# A helical minibinder against a Planctomycetota phosphoesterase

The target was a phosphoesterase from Planctomycetota, and the sequence used may represent just one domain of the protein.

Target sequence: MRIGIFADTHDHLDNLRLAVERFNREQVELVLFAGDLVSTFAVPPLRKLQMPIIACFGDNEGNKVGLLAGFGLLKGKLAEAPVFWTTDDGTRFVITHMKRQLRGLTEEYDVAIFGHTHKPRIERDEAGRLLINPGETSGWTFGRPTIVLFDTTTRHAEVVDLLVPTATQPAP

Starting binder, 67 residues: QSIYDRLFFLFQQAFEKAFDAIIEEADELLSSGIFNDKEFKKYRDSKIDELFDVYEKMYDLYKRLRQ

A model of the two together, with the target as the first chain:
């Protein structure tokens, strides 16, 4: 199952549009978002997603009531972290905004998604669980807007630079 | 800061006020019993969707003027 992963859009609407276009072009089956949408202005581009989105809040949303109402137009879910989601193939996700929000969880998961640092990173913990930070889709902090493409079958995660043509993008 | 940045910033403030007003109006129609849950969701979603269409057009215009 192919999964799109992103976070930290921070009202960079052009790069949000690029992320949505890329997920549609890659024909991902589900999109996961790890917080910091910030404003309701993020919802209009998200309406163009051709697949469901499962999202958590981060720490910079200014109108959570409005974002929840706007998500009513989408196929998906927006909730306070942690958000647990199991795909049809049995892959268990937890979506948070901060890595520390994983502490003390009793629920089982195979893959943890988080953001906040704006730095893309793909790691495994001591239990062999995959830890994915997709970086910042905004590009505001480090000038590198990224997403992650993830395959649940192979457990391969690829950091994709939104400003570099598809054929030339390096792996992290 | 260009005049287009200032005008678009003011538009975004007006958009937020309009968006919040739609939410408040829909909530009042539900709480007063004028709408049931289905009528509430249909009204709110339709008005929000229209407002988001306006936002997208204004954002695209702003981008063209900022080039």
């Amino acid at each position: 199952m192919r999964i799109g992963i992103f976070a930290d859009t921070h009202d960079h609407l052009d790069n949000l549009r690029l992320a949505v276009e890329r997920f549609n072009r890659e024909q991902v089956e589900l999109v996961l978002f790890a917080g910091d949408l910030v404003s309701t202005f993020a919802v209009p581009p998200l309406r163009k997603l051709q697949m469901p989105i499962i999202a958590c809040f981060g720490d910079n949303e200014g109108n959570k009531v409005g974002l929840l109402a706007g998500f009513g137009l989408l196929k998906g879910k927006l909730a306070e972290a942690p958000v647990f989601w199991t795909t049809d193939d049995g892959t268990r996700f937890v979506i948070t905004h901060m890595k520390r929000q994983l502490r003390g969880l009793t629920e089982e998961y195979d893959v943890a998604i988080f953001g906040h640092t704006h730095k893309p990173r793909i790691e495994r913990d001591e239990a062999g669980r995959l830890l994915i930070n997709p970086g910042e889709t905004s590009g505001w902090t480090f000038g590198r807007p990224t997403i992650v493409l993830f395959d649940t079958t192979t457990r391969h995660a690829e950091v994709v630079d939104l400003l570099v043509p598809t054929a030339t993008q390096p792996a992290p | 800061q260009s005049i287009y940045d200032r005008l678009f910033f003011l538009f975004q403030q007006a958009f937020e006020k309009a968006f919040d007003a739609i939410i408040e109006e829909a909530d009042e129609l539900l709480s007063s019993g004028i709408f049931n849950d289905k009528e509430f969701k249909k009204y709110r979603d339709s008005k929000i969707d229209e407002l988001f269409d306006v936002y997208e057009k204004m954002y695209d215009l702003y981008k063209r003027l900022r080039q």

The site was largely helical. The target's Leu13, Thr40, Phe41, Val43 and Pro44 formed a mostly nonpolar patch that continued across Gly66, Ala69, Gly70 and Leu73. Its Asp14, Arg17 and Arg47 supplied charge, and Asn63 sat in a loop. The binder met this surface with two helices, with contacts at positions 12 to 20 on helix 1 and most of the rest along helix 2.

All structures and effects on binding described here came from computation, and none was measured. Each variant was made from, and compared with, the best design up to that point, called the baseline.

## The charged edge and the rim near Gly72

The first variant was E56A. The binder's Glu56, on helix 2, formed salt bridges with the target's Arg17 and Lys48 and lay against Pro44. The predicted effect on binding was strongly unfavorable, and the change was dropped. The variant had no reliable placement on the target. Alanine has neither the charge nor the reach of glutamate, so it probably left this basic patch without a central partner.

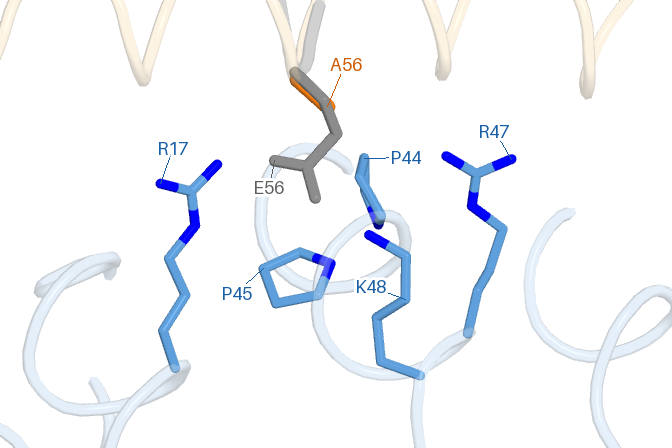
E56A laid onto the baseline's pose near the target's Arg17, Pro44, Arg47 and Lys48, with the old side chain gray, the new one orange and target residues blue. Here and below, any dashes link polar atoms that lie close in one sampled model; the text goes by what most predictions agree on, which may be fewer bonds.

Y59Q and K63Q came together, farther along helix 2. The binder's Tyr59 rested on the target's Leu13, Asp14 and Arg17 and hydrogen-bonded to Asp14. Its Lys63 formed a salt bridge with Asp14, though close to the like charge of Arg17. One would expect this variant to bind far more weakly than the baseline, and it was set aside. No dependable complex emerged. The glutamines removed an aromatic ring and a charge at once, and either loss could have been responsible.

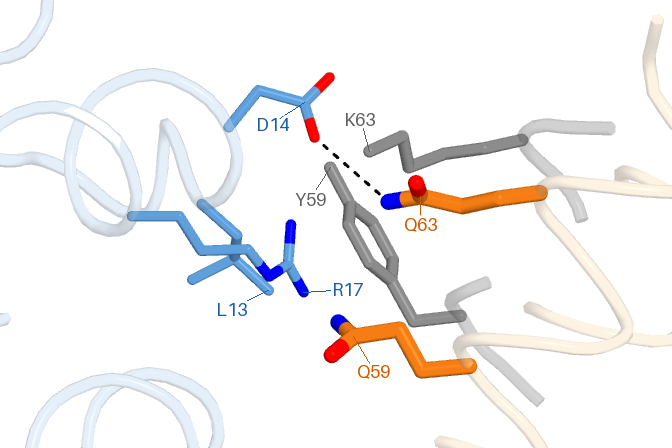
Y59Q and K63Q beside the target's Leu13, Asp14 and Arg17.

K41W altered the binder's Lys41, a helix 2 residue that only grazed the target's Gly72. Placed in the baseline, it shifted predicted binding unfavorably and was not kept. The model could not settle on a pose. A bulky ring may have been awkward at this rim, but so faint an original contact explained little.

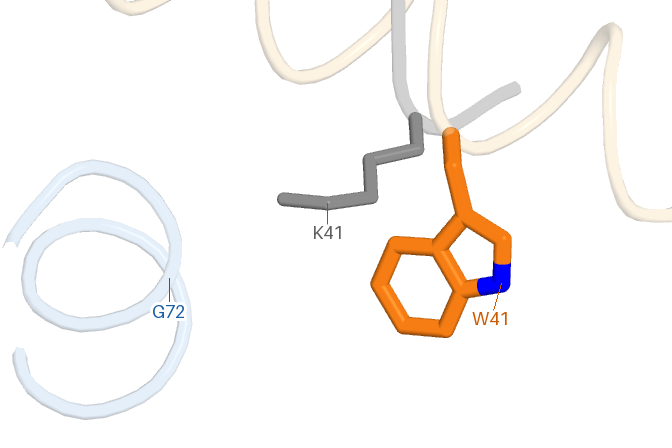
K41W near the target's Gly72.

K41I put a smaller, branched side chain in place of the same lysine at the edge of Gly72. Its computed effect was strongly unfavorable, so Lys41 stayed. The pose was again uncertain. Since both nonpolar replacements fared poorly, lysine may have mattered for its charge or for its fit in an exposed helical position, something the contacts could not establish.

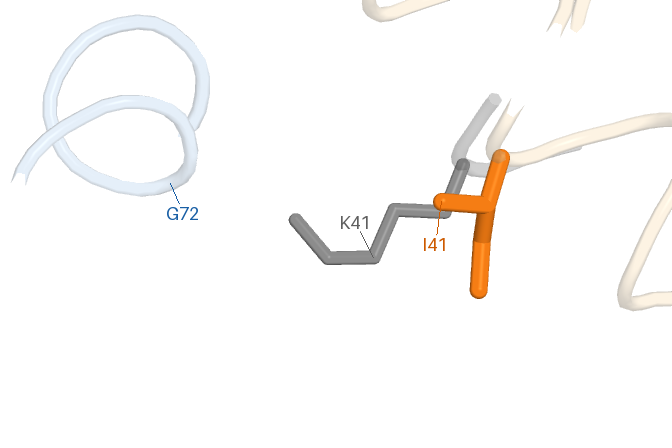
K41I near the target's Gly72.

## The nonpolar patch and its borders

F15Q and F52Y changed a residue on each helix. The binder's Phe15 leaned on the target's Phe41, while its Phe52 lay among Val43, Pro44, Arg47, Gly70 and Leu73. The variant would be expected to bind much more weakly than the baseline, and the pair was rejected. It yielded no trustworthy pose. Both changes brought polar groups to nonpolar surface, and this variant alone could not separate their effects.

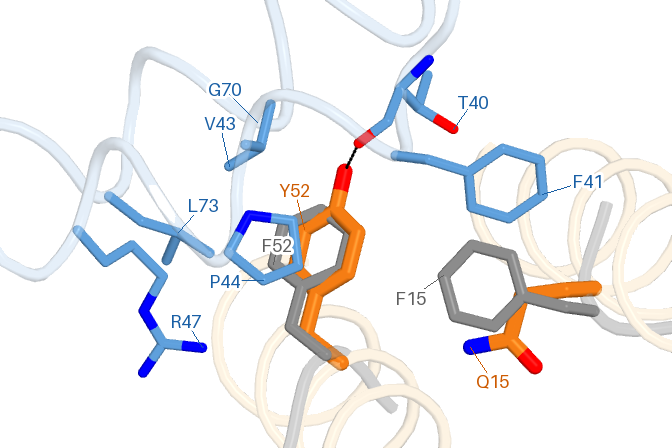
F15Q and F52Y with the target's Thr40, Phe41, Val43, Pro44, Arg47, Gly70 and Leu73.

F52Y was then made alone, adding a hydroxyl to the ring that sat between the target's Val43, Pro44, Arg47, Gly70 and Leu73. It moved predicted binding in a favorable direction, and this design became the baseline. Tyr52 kept the packing of phenylalanine and also reached the target's Thr40, forming a hydrogen bond there. Elsewhere, the binder's Ile23 met Ala69 and its Glu56 gained a salt bridge with Arg47. The hydroxyl probably helped because it found a polar partner without displacing the ring. The result also pointed to F15Q as the liability in the preceding pair.

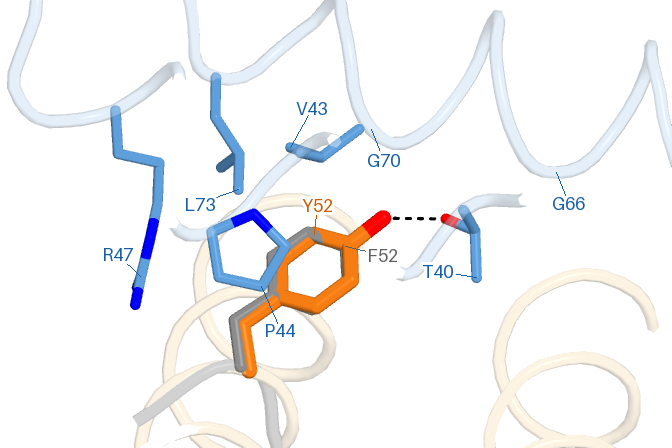
F52Y among the target's Thr40, Val43, Pro44, Arg47, Gly66, Gly70 and Leu73.

E56Y replaced the binder's Glu56, which by then paired with the target's Arg17, Arg47 and Lys48 and still touched Pro44. The modelled effect on binding was heavily unfavorable, and glutamate was retained. No convincing arrangement of the two proteins was found. Tyrosine offered ample surface but no negative charge, so its sharing alanine's fate suggested that charge mattered more here than bulk.

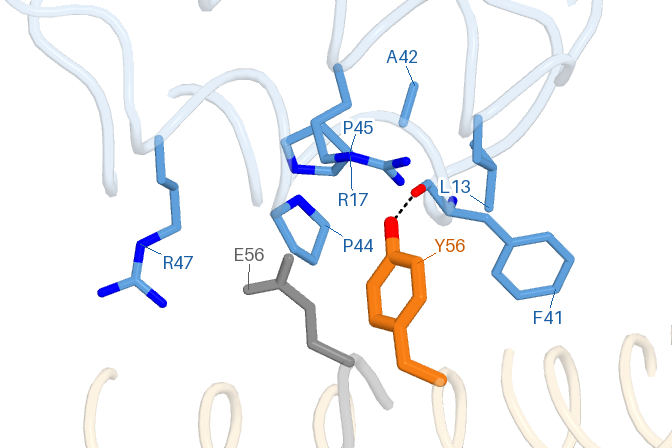
E56Y with the target's Leu13, Arg17, Phe41, Pro44 and Arg47.

Q12M and F15Y were combined on helix 1, where the binder's Gln12 and Phe15 both lay against the target's Phe41. One would predict far weaker binding than for the baseline, and neither change was adopted. The variant's position on the target was unresolved. A hydroxyl at position 15 may have lacked a partner, in keeping with the trouble inferred for glutamine there, but the methionine could also have contributed.

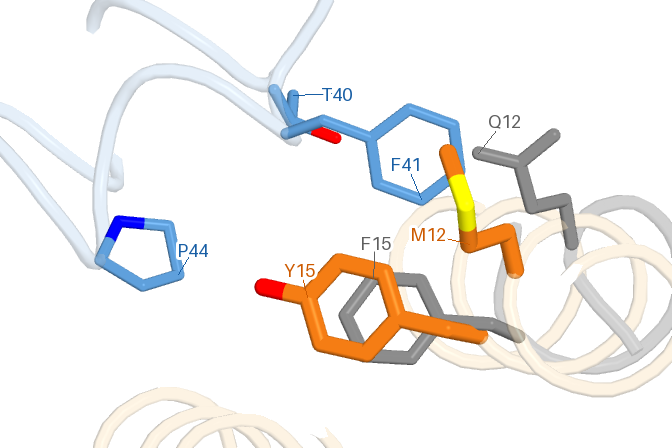
Q12M and F15Y near the target's Thr40, Phe41 and Pro44.

F15L and D45N followed. The binder's Phe15 contacted the target's Phe41, and its Asp45, on helix 2, contacted Leu73. Introduced into the baseline, the pair shifted computed binding favorably, and both were carried forward. Leu15 and Asn45 kept those same partners. The binder's Tyr52 added a hydrogen bond to the backbone of Thr40 and packing against Phe41, while its Ile23 lost Ala69 and its Ile48 lost Leu73. The smaller, still nonpolar leucine may have let Tyr52 settle in, and a neutral amide may have suited Leu73 better than an acid. Neither change was tested alone.

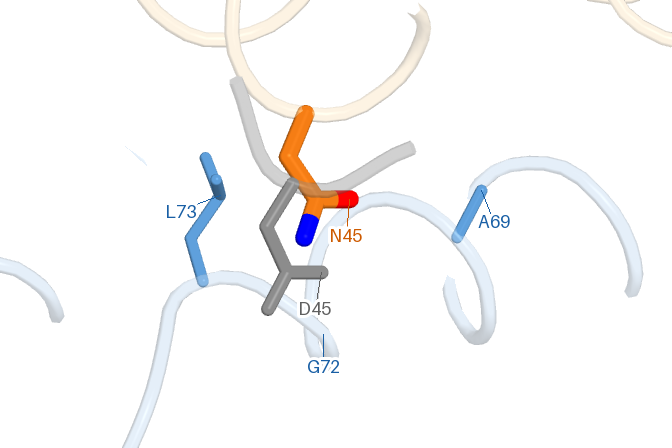
D45N beside the target's Ala69, Gly72 and Leu73.

F19Y added a hydroxyl to the binder's Phe19, a helix 1 residue that sat on the target's Thr40 and Gly66. The predicted effect was strongly unfavorable, and phenylalanine remained. The model gave no credible bound pose. Glycine lets a ring come very close to the backbone, so there may have been neither room nor a partner for the hydroxyl. The same substitution had helped at position 52, which showed how much its value depended on the surroundings.

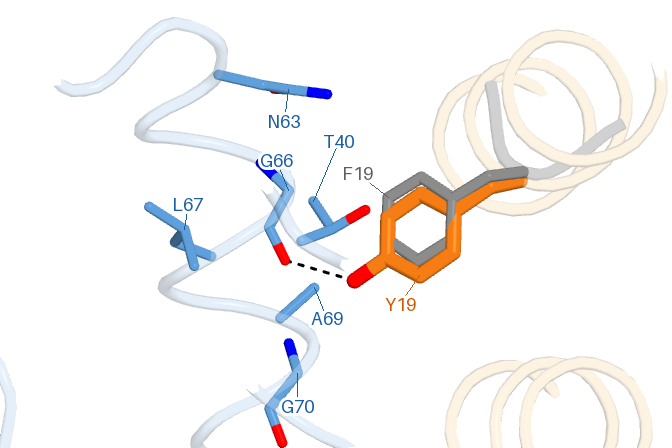
F19Y with the target's Thr40, Asn63, Gly66, Ala69 and Gly70.

## Helix 2 across the arginines and Phe41

D53E and E56D lengthened one acid and shortened another. The binder's Asp53 formed a salt bridge with the target's Arg47, and its Glu56 now bridged Arg17 and Arg47 while touching Pro44. This variant would be expected to bind far less tightly than the baseline, and it was discarded. Glu53 made no lasting contact, and Asp56 merely brushed Pro44. The binder's Asp49 also lost its backbone hydrogen bond to Arg47 and its contact with Leu73, and its Tyr59 stopped packing on Asp14, although its Ile48 regained Leu73. Net charge was unchanged, so the placement of the carboxylates was the likely problem.

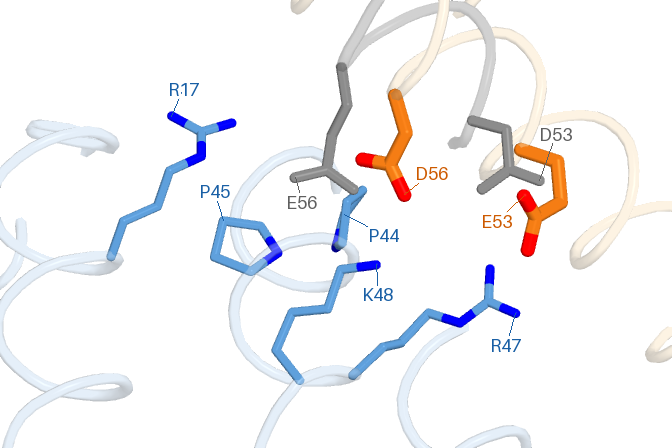
D53E and E56D near the target's Arg17, Pro44, Arg47 and Lys48.

E50K and Y55F were made together. The binder's Glu50 had no persistent contact with the target, whereas its Tyr55 lay on Leu13 and Phe41. The pair shifted predicted binding favorably and entered the baseline. Lys50 likewise stayed clear of the target, Phe55 kept the partners of tyrosine, and the binder's Leu51 came into contact with Phe41. Removing a hydroxyl from a nonpolar spot plausibly allowed closer packing, although an indirect effect of the charge reversal could not be excluded.

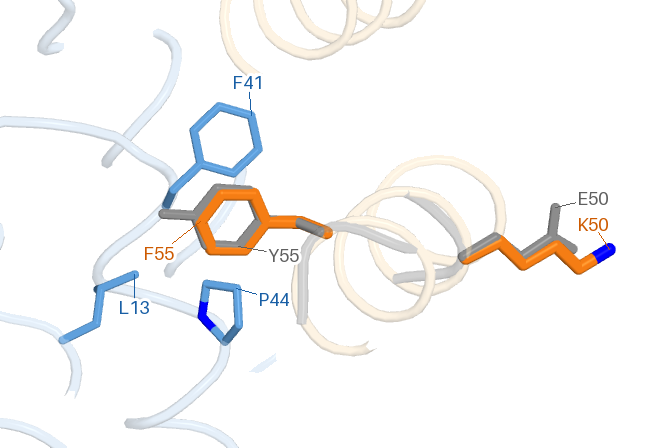
E50K and Y55F, shown with the target's Leu13, Phe41 and Pro44.

Q12K and I48L involved the binder's Gln12, against the target's Phe41, and its Ile48, against Ala69. The computed effect on binding was essentially null, and the baseline stood. Both new residues kept their predecessors' partners. The binder's Asp20 lost its hydrogen bond to Asn63, its Leu51 left Phe41, and its Tyr52 lost the bond to the Thr40 backbone. The contacts did not explain why these losses cost so little.

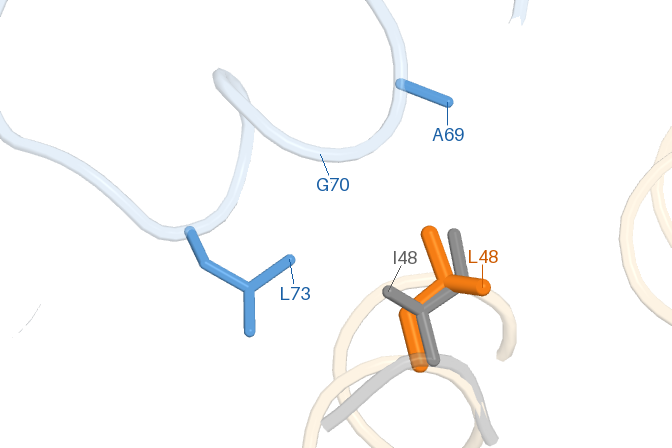
I48L beside the target's Ala69, Gly70 and Leu73.

F55I exchanged the binder's ring on the target's Leu13 and Phe41 for a branched aliphatic side chain. One would expect much weaker binding than with the baseline, so Phe55 was kept. Ile55 touched Thr40 and Phe41 but no longer reached Leu13. Helix 1 appeared to shift as well: its Phe8 and Phe11 met Phe41, and its Glu16 moved from Phe41 to Asn63. The binder's Asp20 lost its bond to Asn63, and its Arg44 left Ala69. Tyrosine and phenylalanine had both spanned Leu13 and Phe41, suggesting that this position needed the length and flat face of a ring.

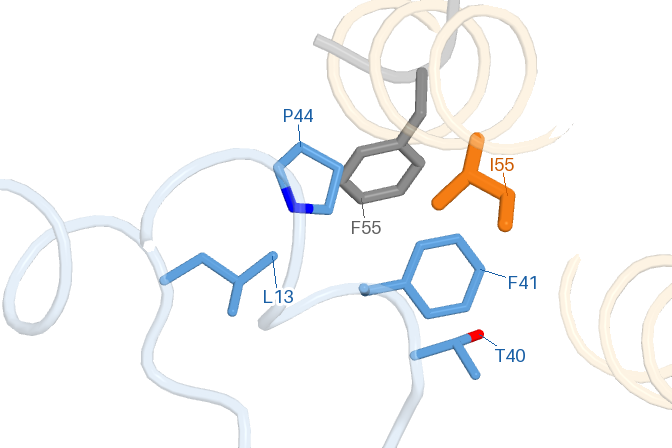
F55I with the target's Leu13, Thr40, Phe41 and Pro44.

E56D was next paired with R66K. The binder's Glu56 bridged the target's Arg17 and Arg47 and touched Pro44, while its Arg66 had no stable contact. Placed in the baseline, these changes left predicted binding about where it was, and they were not taken up. Asp56 held both arginines but gave up Pro44, and Lys66 stayed off the interface. A shorter acid could apparently serve here. That cast suspicion on D53E, or on its combination with E56D, in the earlier variant, although the baseline had also changed in between.

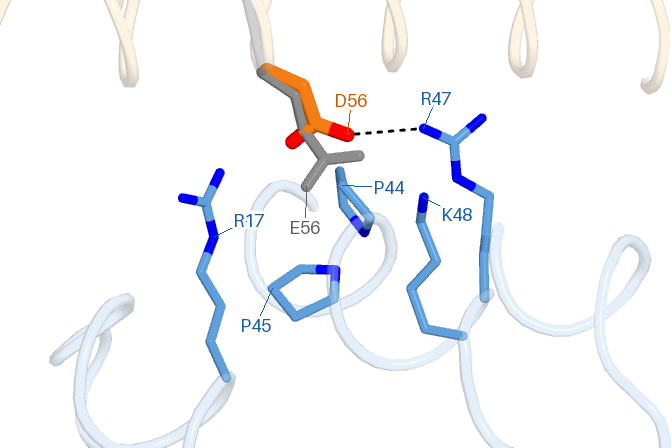
E56D near the target's Arg17, Pro44, Arg47 and Lys48.

N45Q and E56R lengthened the binder's Asn45, which touched the target's Leu73, and reversed the charge of Glu56, which lay by Arg17, Arg47 and Pro44. The modelled effect was strongly unfavorable, and both changes were dropped. No reliable complex was obtained. Repulsion between the new arginine and those of the target would fit the other results at position 56, but the share of N45Q remained unknown.

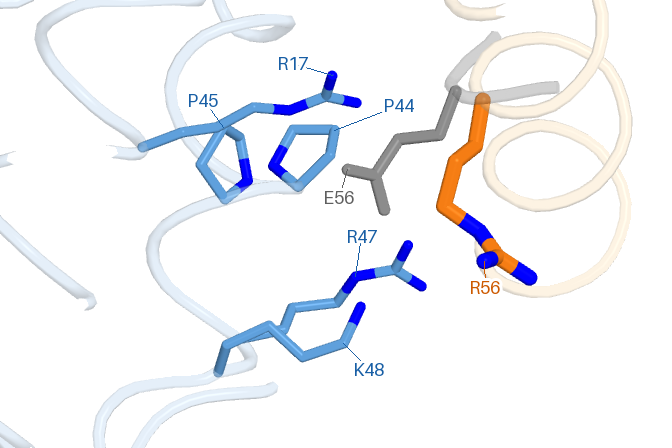
E56R laid onto the baseline's pose near the target's Arg17, Pro44, Arg47 and Lys48.

F55Y and Y59F moved a hydroxyl from one ring to the other. The binder's Phe55 covered the target's Leu13 and Phe41, and its Tyr59 contacted Leu13, Asp14 and Arg17, with a hydrogen bond to Asp14. The variant would be expected to bind more weakly than the baseline, and it was not kept. Tyr55 retained its partners, but the binder's Leu51 lost Phe41, while its Ile48 regained Leu73. Phe59 still touched Leu13 and Asp14, without the hydrogen bond or the Arg17 contact. A hydroxyl seemed better placed beside the aspartate than on the nonpolar patch, though the two effects were not separated.

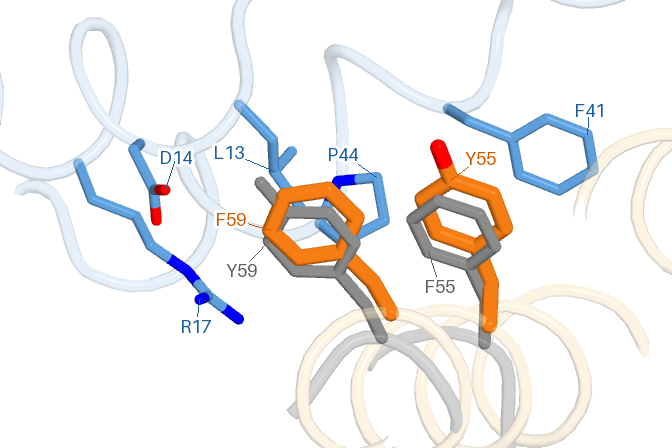
F55Y and Y59F with the target's Leu13, Asp14, Arg17, Phe41 and Pro44.

## The resulting complex

The best design carried F15L, D45N, E50K, F52Y and Y55F. It was predicted to bind far better than the starting design, and its interface was modelled with confidence.

Final sequence: QSIYDRLFFLFQQALEKAFDAIIEEADELLSSGIFNDKEFKKYRNSKIDKLYDVFEKMYDLYKRLRQ

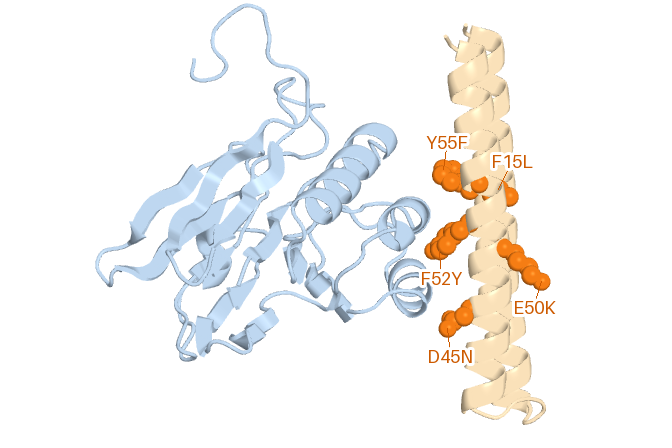
The whole final complex, with the target pale blue, the binder pale orange and side chains that differ from the start as orange spheres.

## What this target wants from a binder

The predictions favored a nonpolar center with carefully placed hydroxyls. Tyrosine at binder position 52, the only gain traced to a single change, covered the patch from Phe41 to Leu73 and hydrogen-bonded to Thr40. Position 55 called for a ring spanning Leu13 and Phe41, probably best as phenylalanine, and position 19 for phenylalanine over Thr40 and Gly66. Leucine at 15 and asparagine at 45 were favored as a pair, facing Phe41 and Leu73 respectively.

Around that center, the predictions favored complementary charge. The binder's Asp49, Asp53, Glu56 and Asp60 met the target's Arg47 and Arg17, and position 56 appeared to need an acid, whether glutamate or aspartate. The binder's Tyr59 and Lys63 were best left in place against the target's Asp14.

The predictions argued against a neutral or positive residue at binder position 56, tyrosine at 19, isoleucine at 55, and tryptophan or isoleucine in place of Lys41. Polar side chains at 15, a longer acid at 53 and loss of the hydroxyl at 59 also looked unfavorable, though that evidence came from paired changes.